User: Here is the target, a HicB-like antitoxin domain protein from the Terrabacteria group: MTGSDNLRYSLWIRWSEEDQLYIVEVPELPGCKTHGKTYVEAVIQAQDAMDTWIYGHRALGYPIPQPDLYDATDHGPTSALRPAERRS

And here is the starting minibinder: MKKYNAVIIRMNSKKKSTIFKDLSLDELEKLFDEAFDEAFEHLGEPDYKLGLRFILDDGPVPYATSVSGASEKEIEVAKRDFKKKIRELRKQ

Modelled complex:
């Protein structure tokens, strides 16, 4: 019912120069947003925010979106994922 | 007029959630302003959490946030984001 496996949602973590905080959004859960002063703290807060989002959605009778799970058959990013390699 | 449903979750020594239904936007704003005021009274308390969430009656994008052991700045950022969302909704 509860537990960490309910937290398979994606996290999009970006630094905000204006706020001097990491901002975290959960794309599968619209409006689910939080922040943290370190990368680790931002992830911890995101787990709490996801729990709050899910609890509230269920309490109001709305369906819970499924997580967008990694699929190994997806095309990965092109070889451009690698930064320019040093000359070898 | 659009109506909003809200959930406020307070977690300290006991978890408590409260559901508010059929709120006007003004009622929603007042309710969450009061919740943020409470959060400012509990700065840095490690076992205090405030979870806020509202959903449009038939609207597209809910709002959710959580503050736990938060600094003043972190609560201010959450409140600013909330106020920005309220302003967006008032323009619809």
């Amino acid at each position: 019912m509860t537990g960490s496996d309910n937290l398979r949602y994606s996290l999009w973590i970006r630094w905000s120069e204006e706020d001097q905080l990491y901002i975290v959004e959960v794309p599968e859960l619209p409006g689910c947003k939080t922040h943290g002063k370190t990368y680790v703290e931002a992830v911890i807060q995101a787990q709490d925010a996801m729990d709050t989002w899910i609890y509230g959605h269920r309490a109001l009778g709305y369906p819970i979106p499924q997580p967008d799970l990694y699929d190994a058959t997806d095309h990965g990013p092109t070889s451009a994922l690698r930064p320019a390699e040093r000359r070898s | 007029m659009k109506k909003y449903n809200a959930v406020i979750i307070r977690m300290n020594s006991k978890k408590k959630s409260t559901i508010f239904k059929d709120l006007s936007l003004d009622e929603l704003e007042k309710l969450f302003d009061e919740a943020f005021d409470e959060a400012f009274e509990h700065l840095g308390e490690p076992d205090y959490k405030l979870g806020l969430r509202f959903i449009l009656d038939d609207g597209p994008v809910p709002y959710a946030t959580s503050v736990s052991g938060a600094s003043e700045k972190e609560i201010e950022v959450a409140k600013r984001d909330f106020k920005k969302k309220i302003r967006e909704l008032r323009k619809q």

Where do they meet?

Model: Binder strands lie against the target helix running through Gln45, Asp48, Trp53 and Leu60, and pair with the target's backbone around Gly31 to Thr34. A binder helix covers target Asp19, Leu21 and His35. All structures and binding effects here are computed, not measured.

User: Binder Ile55 touches target His57, Leu60 and Tyr62, while binder Ala64 meets target Trp53 and the backbone of Gly31 and Lys33. Do I55M and A64L together hold the target more firmly?

Model: No, about as firmly, by prediction. The mutant's placement is too uncertain to read contacts from, and the starting design stays.

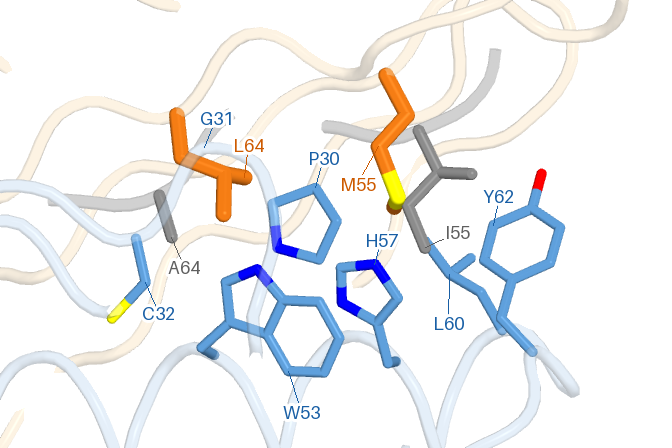
I55M and A64L near target Gly31, Trp53 and Tyr62, with old side chains gray, new ones orange and target residues blue. Here and below, any dashes link polar atoms that lie close in one sampled model; a bond that most other predictions lack is treated as absent in the text.

User: Binder Val67 grazes target Gln45. Which way does V67M move binding?

Model: Neither way, as modelled. Methionine also only brushes Gln45, so its length apparently adds little. It is not kept.

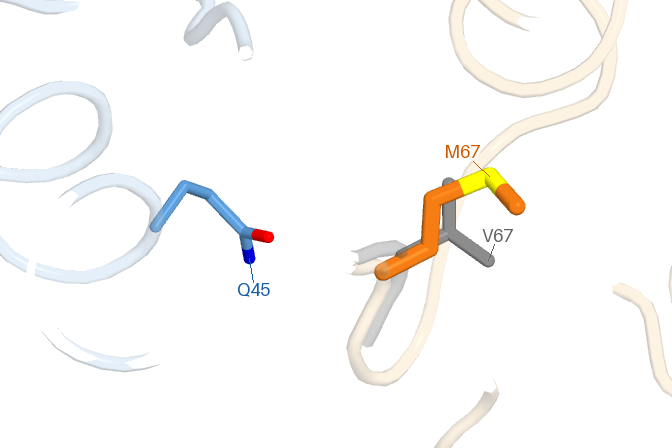
V67M beside target Gln45.

User: Binder Asn5 rests on target Leu60, binder Lys21 skims it, and binder Arg80 forms a salt bridge with target Asp19. Suppose N5H, K21D and R80T are introduced?

Model: Binding is expected to weaken, so they are dropped. No reliable pose emerges. Threonine cannot make that salt bridge, but any of the mutations could be responsible.

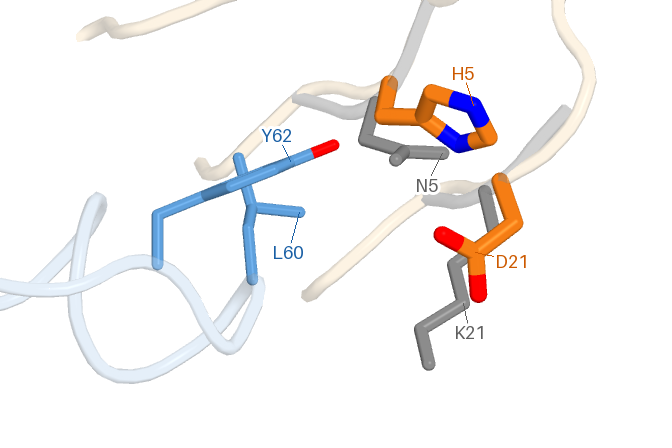
N5H and K21D near target Leu60 and Tyr62.

User: Binder Lys73 touches target Asp19, and binder Val77 touches target Asp19, Leu21 and His35. Briefly, what do K73D and V77Y do?

Model: They leave predicted binding about as it is, and neither stays. Asp73 pairs with target Lys37 and Tyr77 also reaches target Ile23, but packing on target Thr52 and Trp53 thins. Gains and losses may cancel.

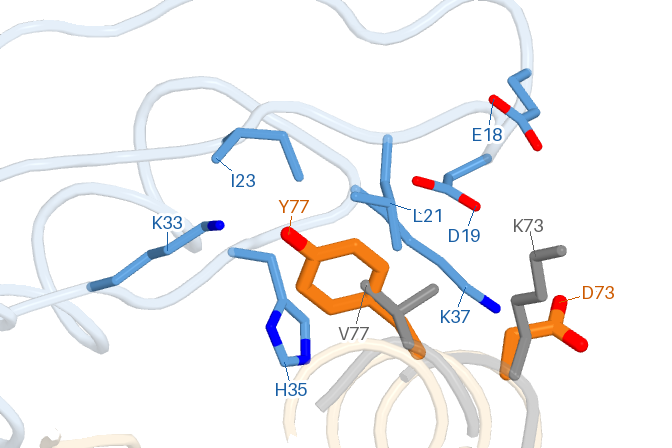
K73D and V77Y near target Asp19, Ile23 and Lys37.

User: Binder Gly51 barely reaches target Thr52, with binder Ala64 and Lys73 placed as before. Would G51R, A64L and K73R strengthen the grip?

Model: Yes, the predicted grip strengthens, making this the best design so far. Arg51 forms a salt bridge with target Asp48, Leu64 packs on target Ala49 and Thr52, and Arg73 hydrogen-bonds to the backbone of target Glu18 and Asp19. Arginine plausibly suits these acidic patches, though no mutation earns the credit alone.

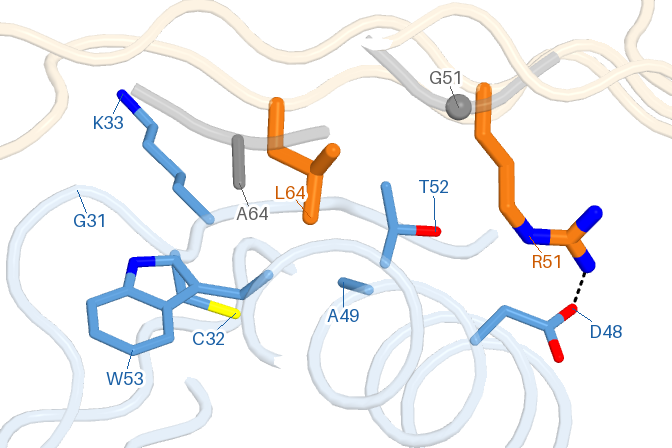
G51R and A64L near target Asp48, Ala49 and Thr52.

User: Binder Asn5 lies on target Leu60. Binder Glu74 lies on target Leu21 and His35, near the like-charged Glu41. I'm curious whether N5D with E74D binds more firmly than the best design so far.

Model: No, less firmly in the prediction, and without a dependable pose. Shortening Glu74 may cost packing, or a charge beside Leu60 may be unwelcome. Both are discarded.

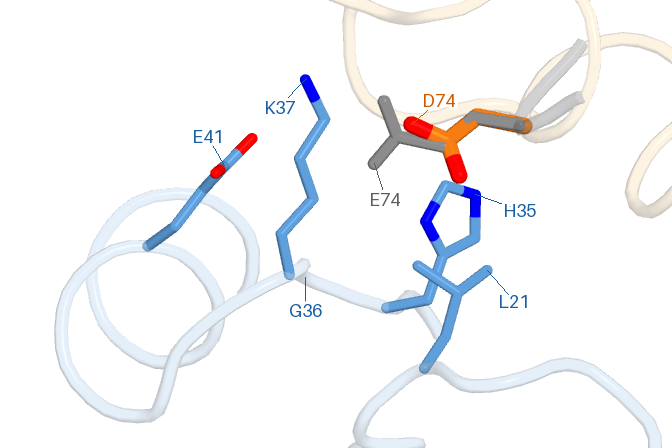
E74D, laid onto the earlier design's pose, near target Leu21, His35 and Glu41.

User: Binder Arg73 bonds to the backbone of target Glu18 and Asp19. In which direction does R73V take binding?

Model: Downward, as computed, so arginine stays. The pose is uncertain, but valine's side chain cannot form hydrogen bonds, a likely handicap at this polar loop.

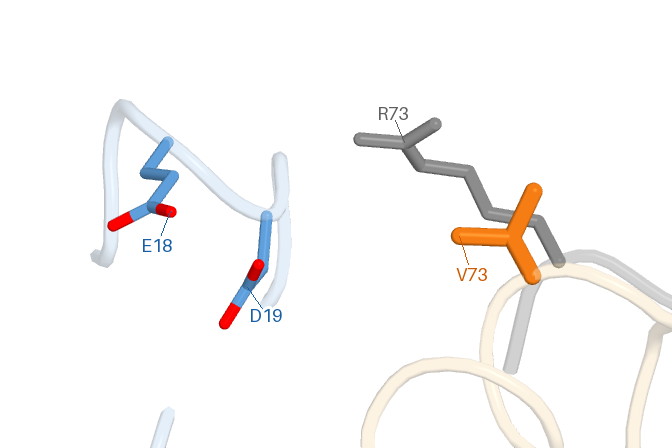
R73V beside target Glu18 and Asp19.

User: Binder Val77 now rests on target Asp19. What would happen with V77G?

Model: Predicted binding weakens greatly, with no trustworthy pose. Glycine removes the packing side chain and tends to loosen helices, and either could matter. Valine remains.

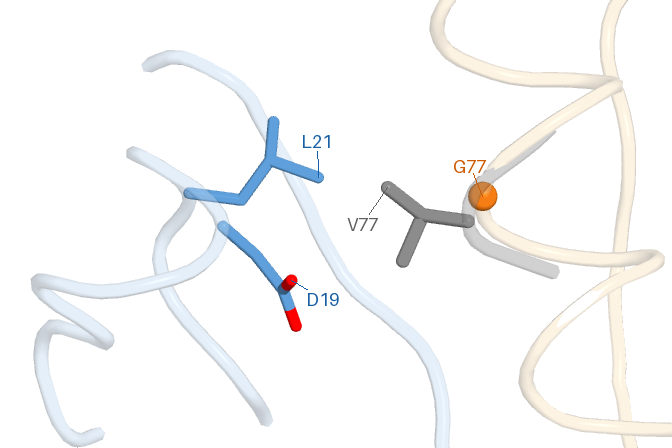
V77G, laid onto the earlier design's pose, near target Asp19 and Leu21.

User: Binder Ser68 brushes target Gln45, and binder Arg80 forms salt bridges with target Glu18 and Asp19. How do S68N and R80K change things?

Model: They erode predicted binding and are set aside. Lysine keeps the charge but may span the acids less well than arginine. With an uncertain pose and Asn68 alongside, that is only a guess.

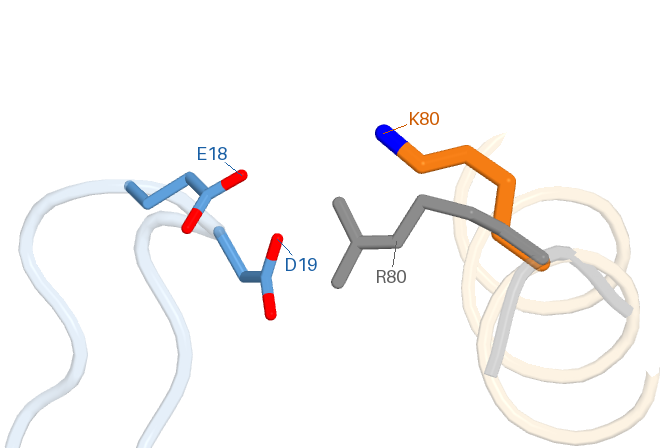
R80K, laid onto the earlier design's pose, near target Glu18 and Asp19.

User: Binder Ser66 hydrogen-bonds to target Gln45. Would S66T tighten the hold?

Model: No, the modelled hold loosens, so serine stays. Threonine loses that bond and only skims target Thr34, His35, Gln45 and Ala49. Its extra methyl may fit poorly here.

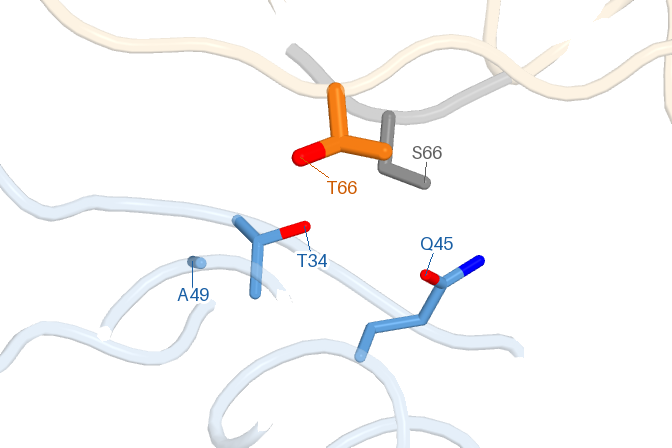
S66T among target Thr34, Gln45 and Ala49.

User: Binder Pro46 has no lasting target contact. Binder Arg53 packs on target Trp53 and bonds to the backbone of target Pro30. Is the target held more firmly with P46E and R53M?

Model: Yes, more firmly by prediction, and both carry forward. Met53 lies across target Thr52, Trp53, Gly56 and His57, and binder Leu64 gains backbone pairing with target Gly31. A flexible nonpolar chain probably suits this helix face. Glu46 makes no steady contact, but could help indirectly.

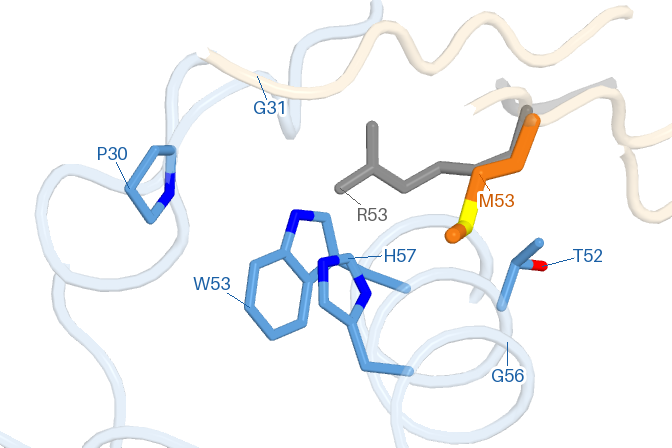
R53M near target Thr52, Trp53, Gly56 and His57.

User: Binder Ile55 packs on target Tyr62, and binder Val77 on target Asp19 and Leu21. Which way does binding go with I55V and V77I?

Model: Downward, in the model, so neither is kept. Val55 still meets Tyr62, but Ile77 only grazes target Leu21 and His35. Backbone bonds to target Gly31 and Tyr62 disappear, suggesting a shifted fit.

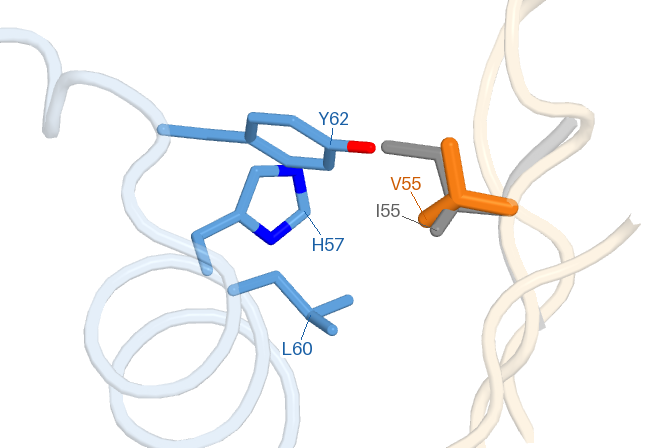
I55V near target His57, Leu60 and Tyr62.

User: Binder Ile19 touches target Tyr55, and binder Val61 touches target Pro30. Suppose I19V and V61M go in?

Model: Binding is predicted to weaken, and both are dropped. Met61 keeps Pro30, while Val19 leaves Tyr55 and hardly reaches target Ala59 and Leu60. Valine may be too short, though it is not tested alone.

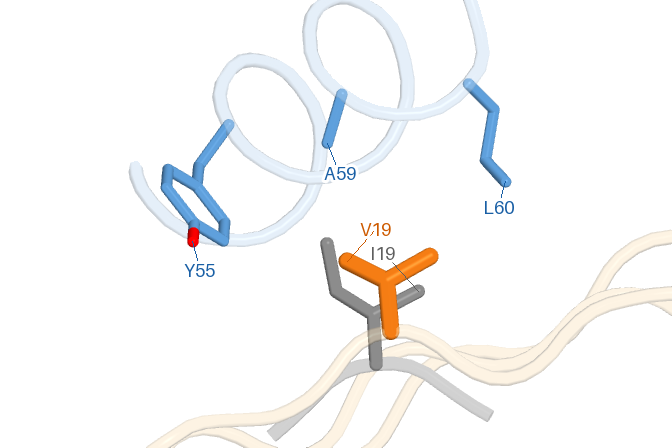
I19V near target Tyr55, Ala59 and Leu60.

User: Binder Asp57 hydrogen-bonds to target Tyr62, and binder Ser66 now only skims target Thr34, His35, Gln45 and Ala49. In short, what do D57E and S66A do?

Model: They boost predicted binding, giving a new best design so far. Glu57 retains the backbone bond to Tyr62. Ala66 packs on Ala49 and bonds through its backbone to Thr34. A small side chain may let the strand settle closer, although Glu57 could contribute.

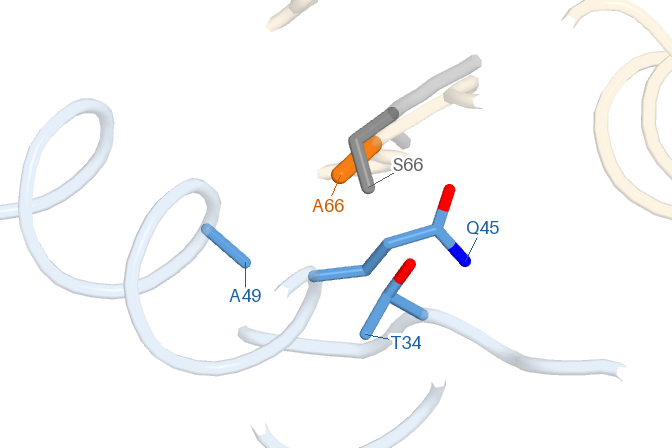
S66A among target Thr34, Gln45 and Ala49.

User: Binder Met53 covers target Trp53, Gly56 and His57. Binder Leu64 pairs with target Gly31 and touches Cys32, Ala49, Thr52 and Trp53. Would M53F and L64M strengthen the grip?

Model: No, the computed grip weakens, so both are left out. Phe53 keeps the same partners, while Met64 loses target Trp53 and the Gly31 bond. Leucine's branched shape may fill this spot better, or the rigid ring may sit awkwardly.

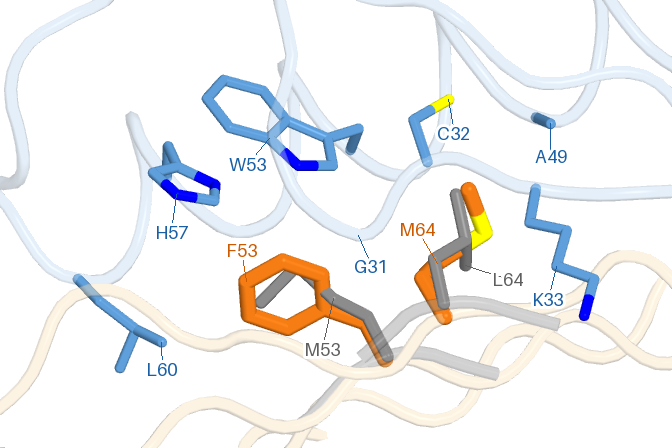
M53F and L64M near target Gly31, Ala49 and Trp53.

User: Binder Ala66 meets target Thr34 and Ala49, and binder Val77 meets target Asp19. Do A66Q and V77Y bind the target more firmly?

Model: No, far less firmly, as predicted, and neither stays. Gln66 hydrogen-bonds with target His35, Gln45 and Ala49, and Tyr77 spreads onto target Leu21, Ile23 and His35. Yet the Gly31 pairing and binder Arg80's bridge to target Glu18 vanish. An earlier mutant tolerates Tyr77, so crowding by glutamine is the likelier cause.

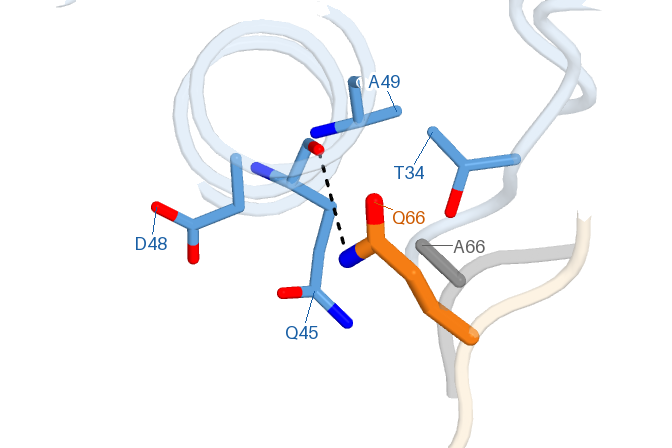
A66Q among target Thr34, Gln45, Asp48 and Ala49.

User: Binder Ile55 sits on target His57 and Tyr62. What direction does binding take with I55M alone?

Model: Downward, by prediction, so isoleucine stays. Methionine keeps both partners and adds target Leu60, so the contacts do not explain the decline.

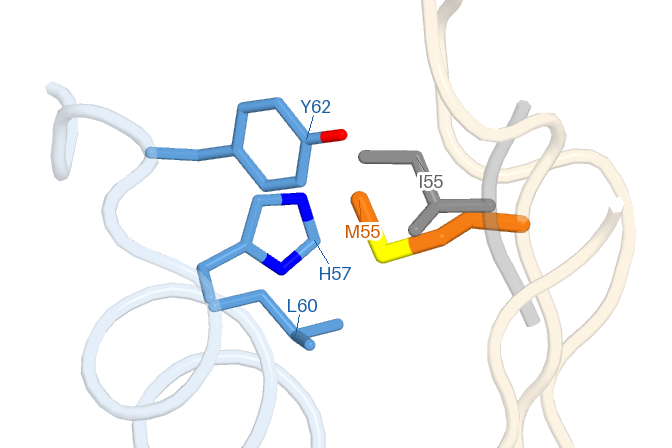
I55M near target His57, Leu60 and Tyr62.

User: Binder Met53 lies on target Trp53, Gly56 and His57, and binder Ala78 grazes target His35. What happens with M53L and A78N?

Model: Binding is expected to weaken, so both are dropped. Asn78 hydrogen-bonds to His35, but Leu53 loses Trp53, and the binder helix sheds contacts with target Glu18, Asp19 and Leu21. Either mutation might disturb the fit.

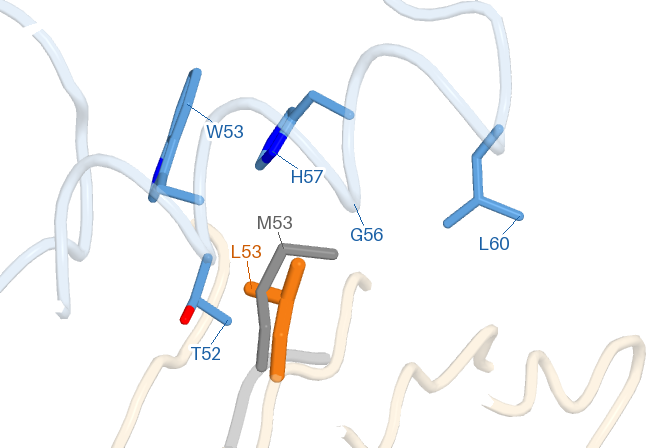
M53L near target Trp53, Gly56 and His57.

User: Binder Val67 still just brushes target Gln45. How does V67L change binding?

Model: It boosts predicted binding and is kept. Leucine packs on target His35 and Gln45. Methionine made no difference in the starting design, so branched shape, or the changed surroundings, probably matters more than length.

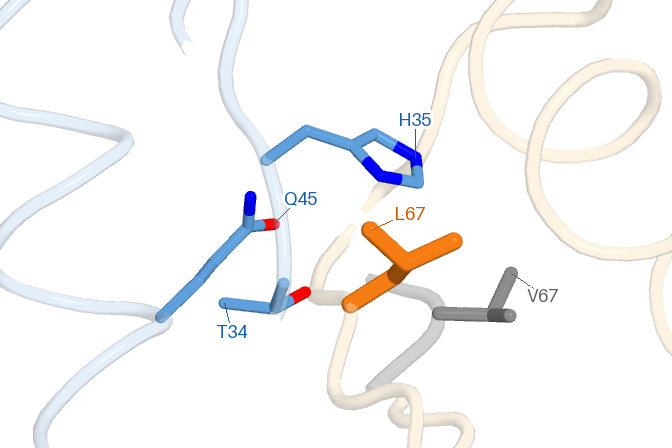
V67L near target Thr34, His35 and Gln45.

User: Which design is best overall?

Model: This one, carrying P46E, G51R, R53M, D57E, A64L, S66A, V67L and K73R: MKKYNAVIIRMNSKKKSTIFKDLSLDELEKLFDEAFDEAFEHLGEEDYKLRLMFILEDGPVPYLTALSGASEREIEVAKRDFKKKIRELRKQ

It is predicted to bind far better than the starting design, with a confidently modelled interface.

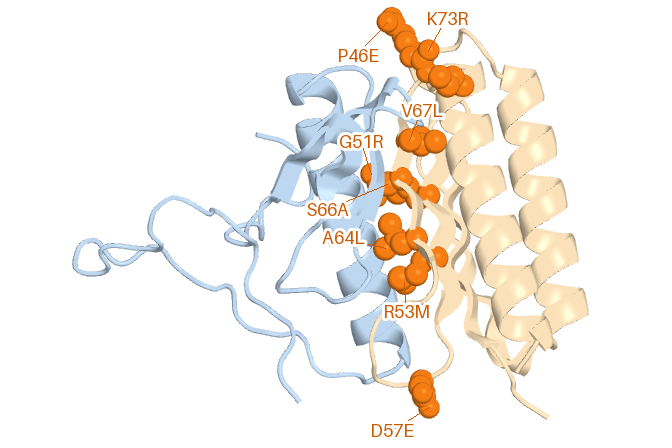
The whole final complex, with the target pale blue, the binder pale orange and side chains that differ from the start as orange spheres.

User: So what does this target want from a binder?

Model: The predictions favor well-fitted nonpolar side chains along the target helix: binder Met53 and Leu64 on target Trp53, Ile55 on target His57, Leu60 and Tyr62, and Ile19 on target Tyr55. They favor a small residue at binder position 66, whose backbone bonds to target Thr34, with Leu67 beside it on target His35 and Gln45. Binder Glu74 and Val77 cover target Leu21 and His35.

Arginine suits the acidic edges, with binder Arg51 facing target Asp48 and Asp51, and binder Arg73 and Arg80 near target Asp19. Support for Met53, Leu64, Ile19, Arg51, Glu74 and Arg80 comes only from combined mutations.

In the binder, the predictions argue against glycine at 77, valine at 73, methionine at 55 and anything larger than serine at 66. Extra contacts alone do not ensure better predicted binding, especially when backbone pairing is lost.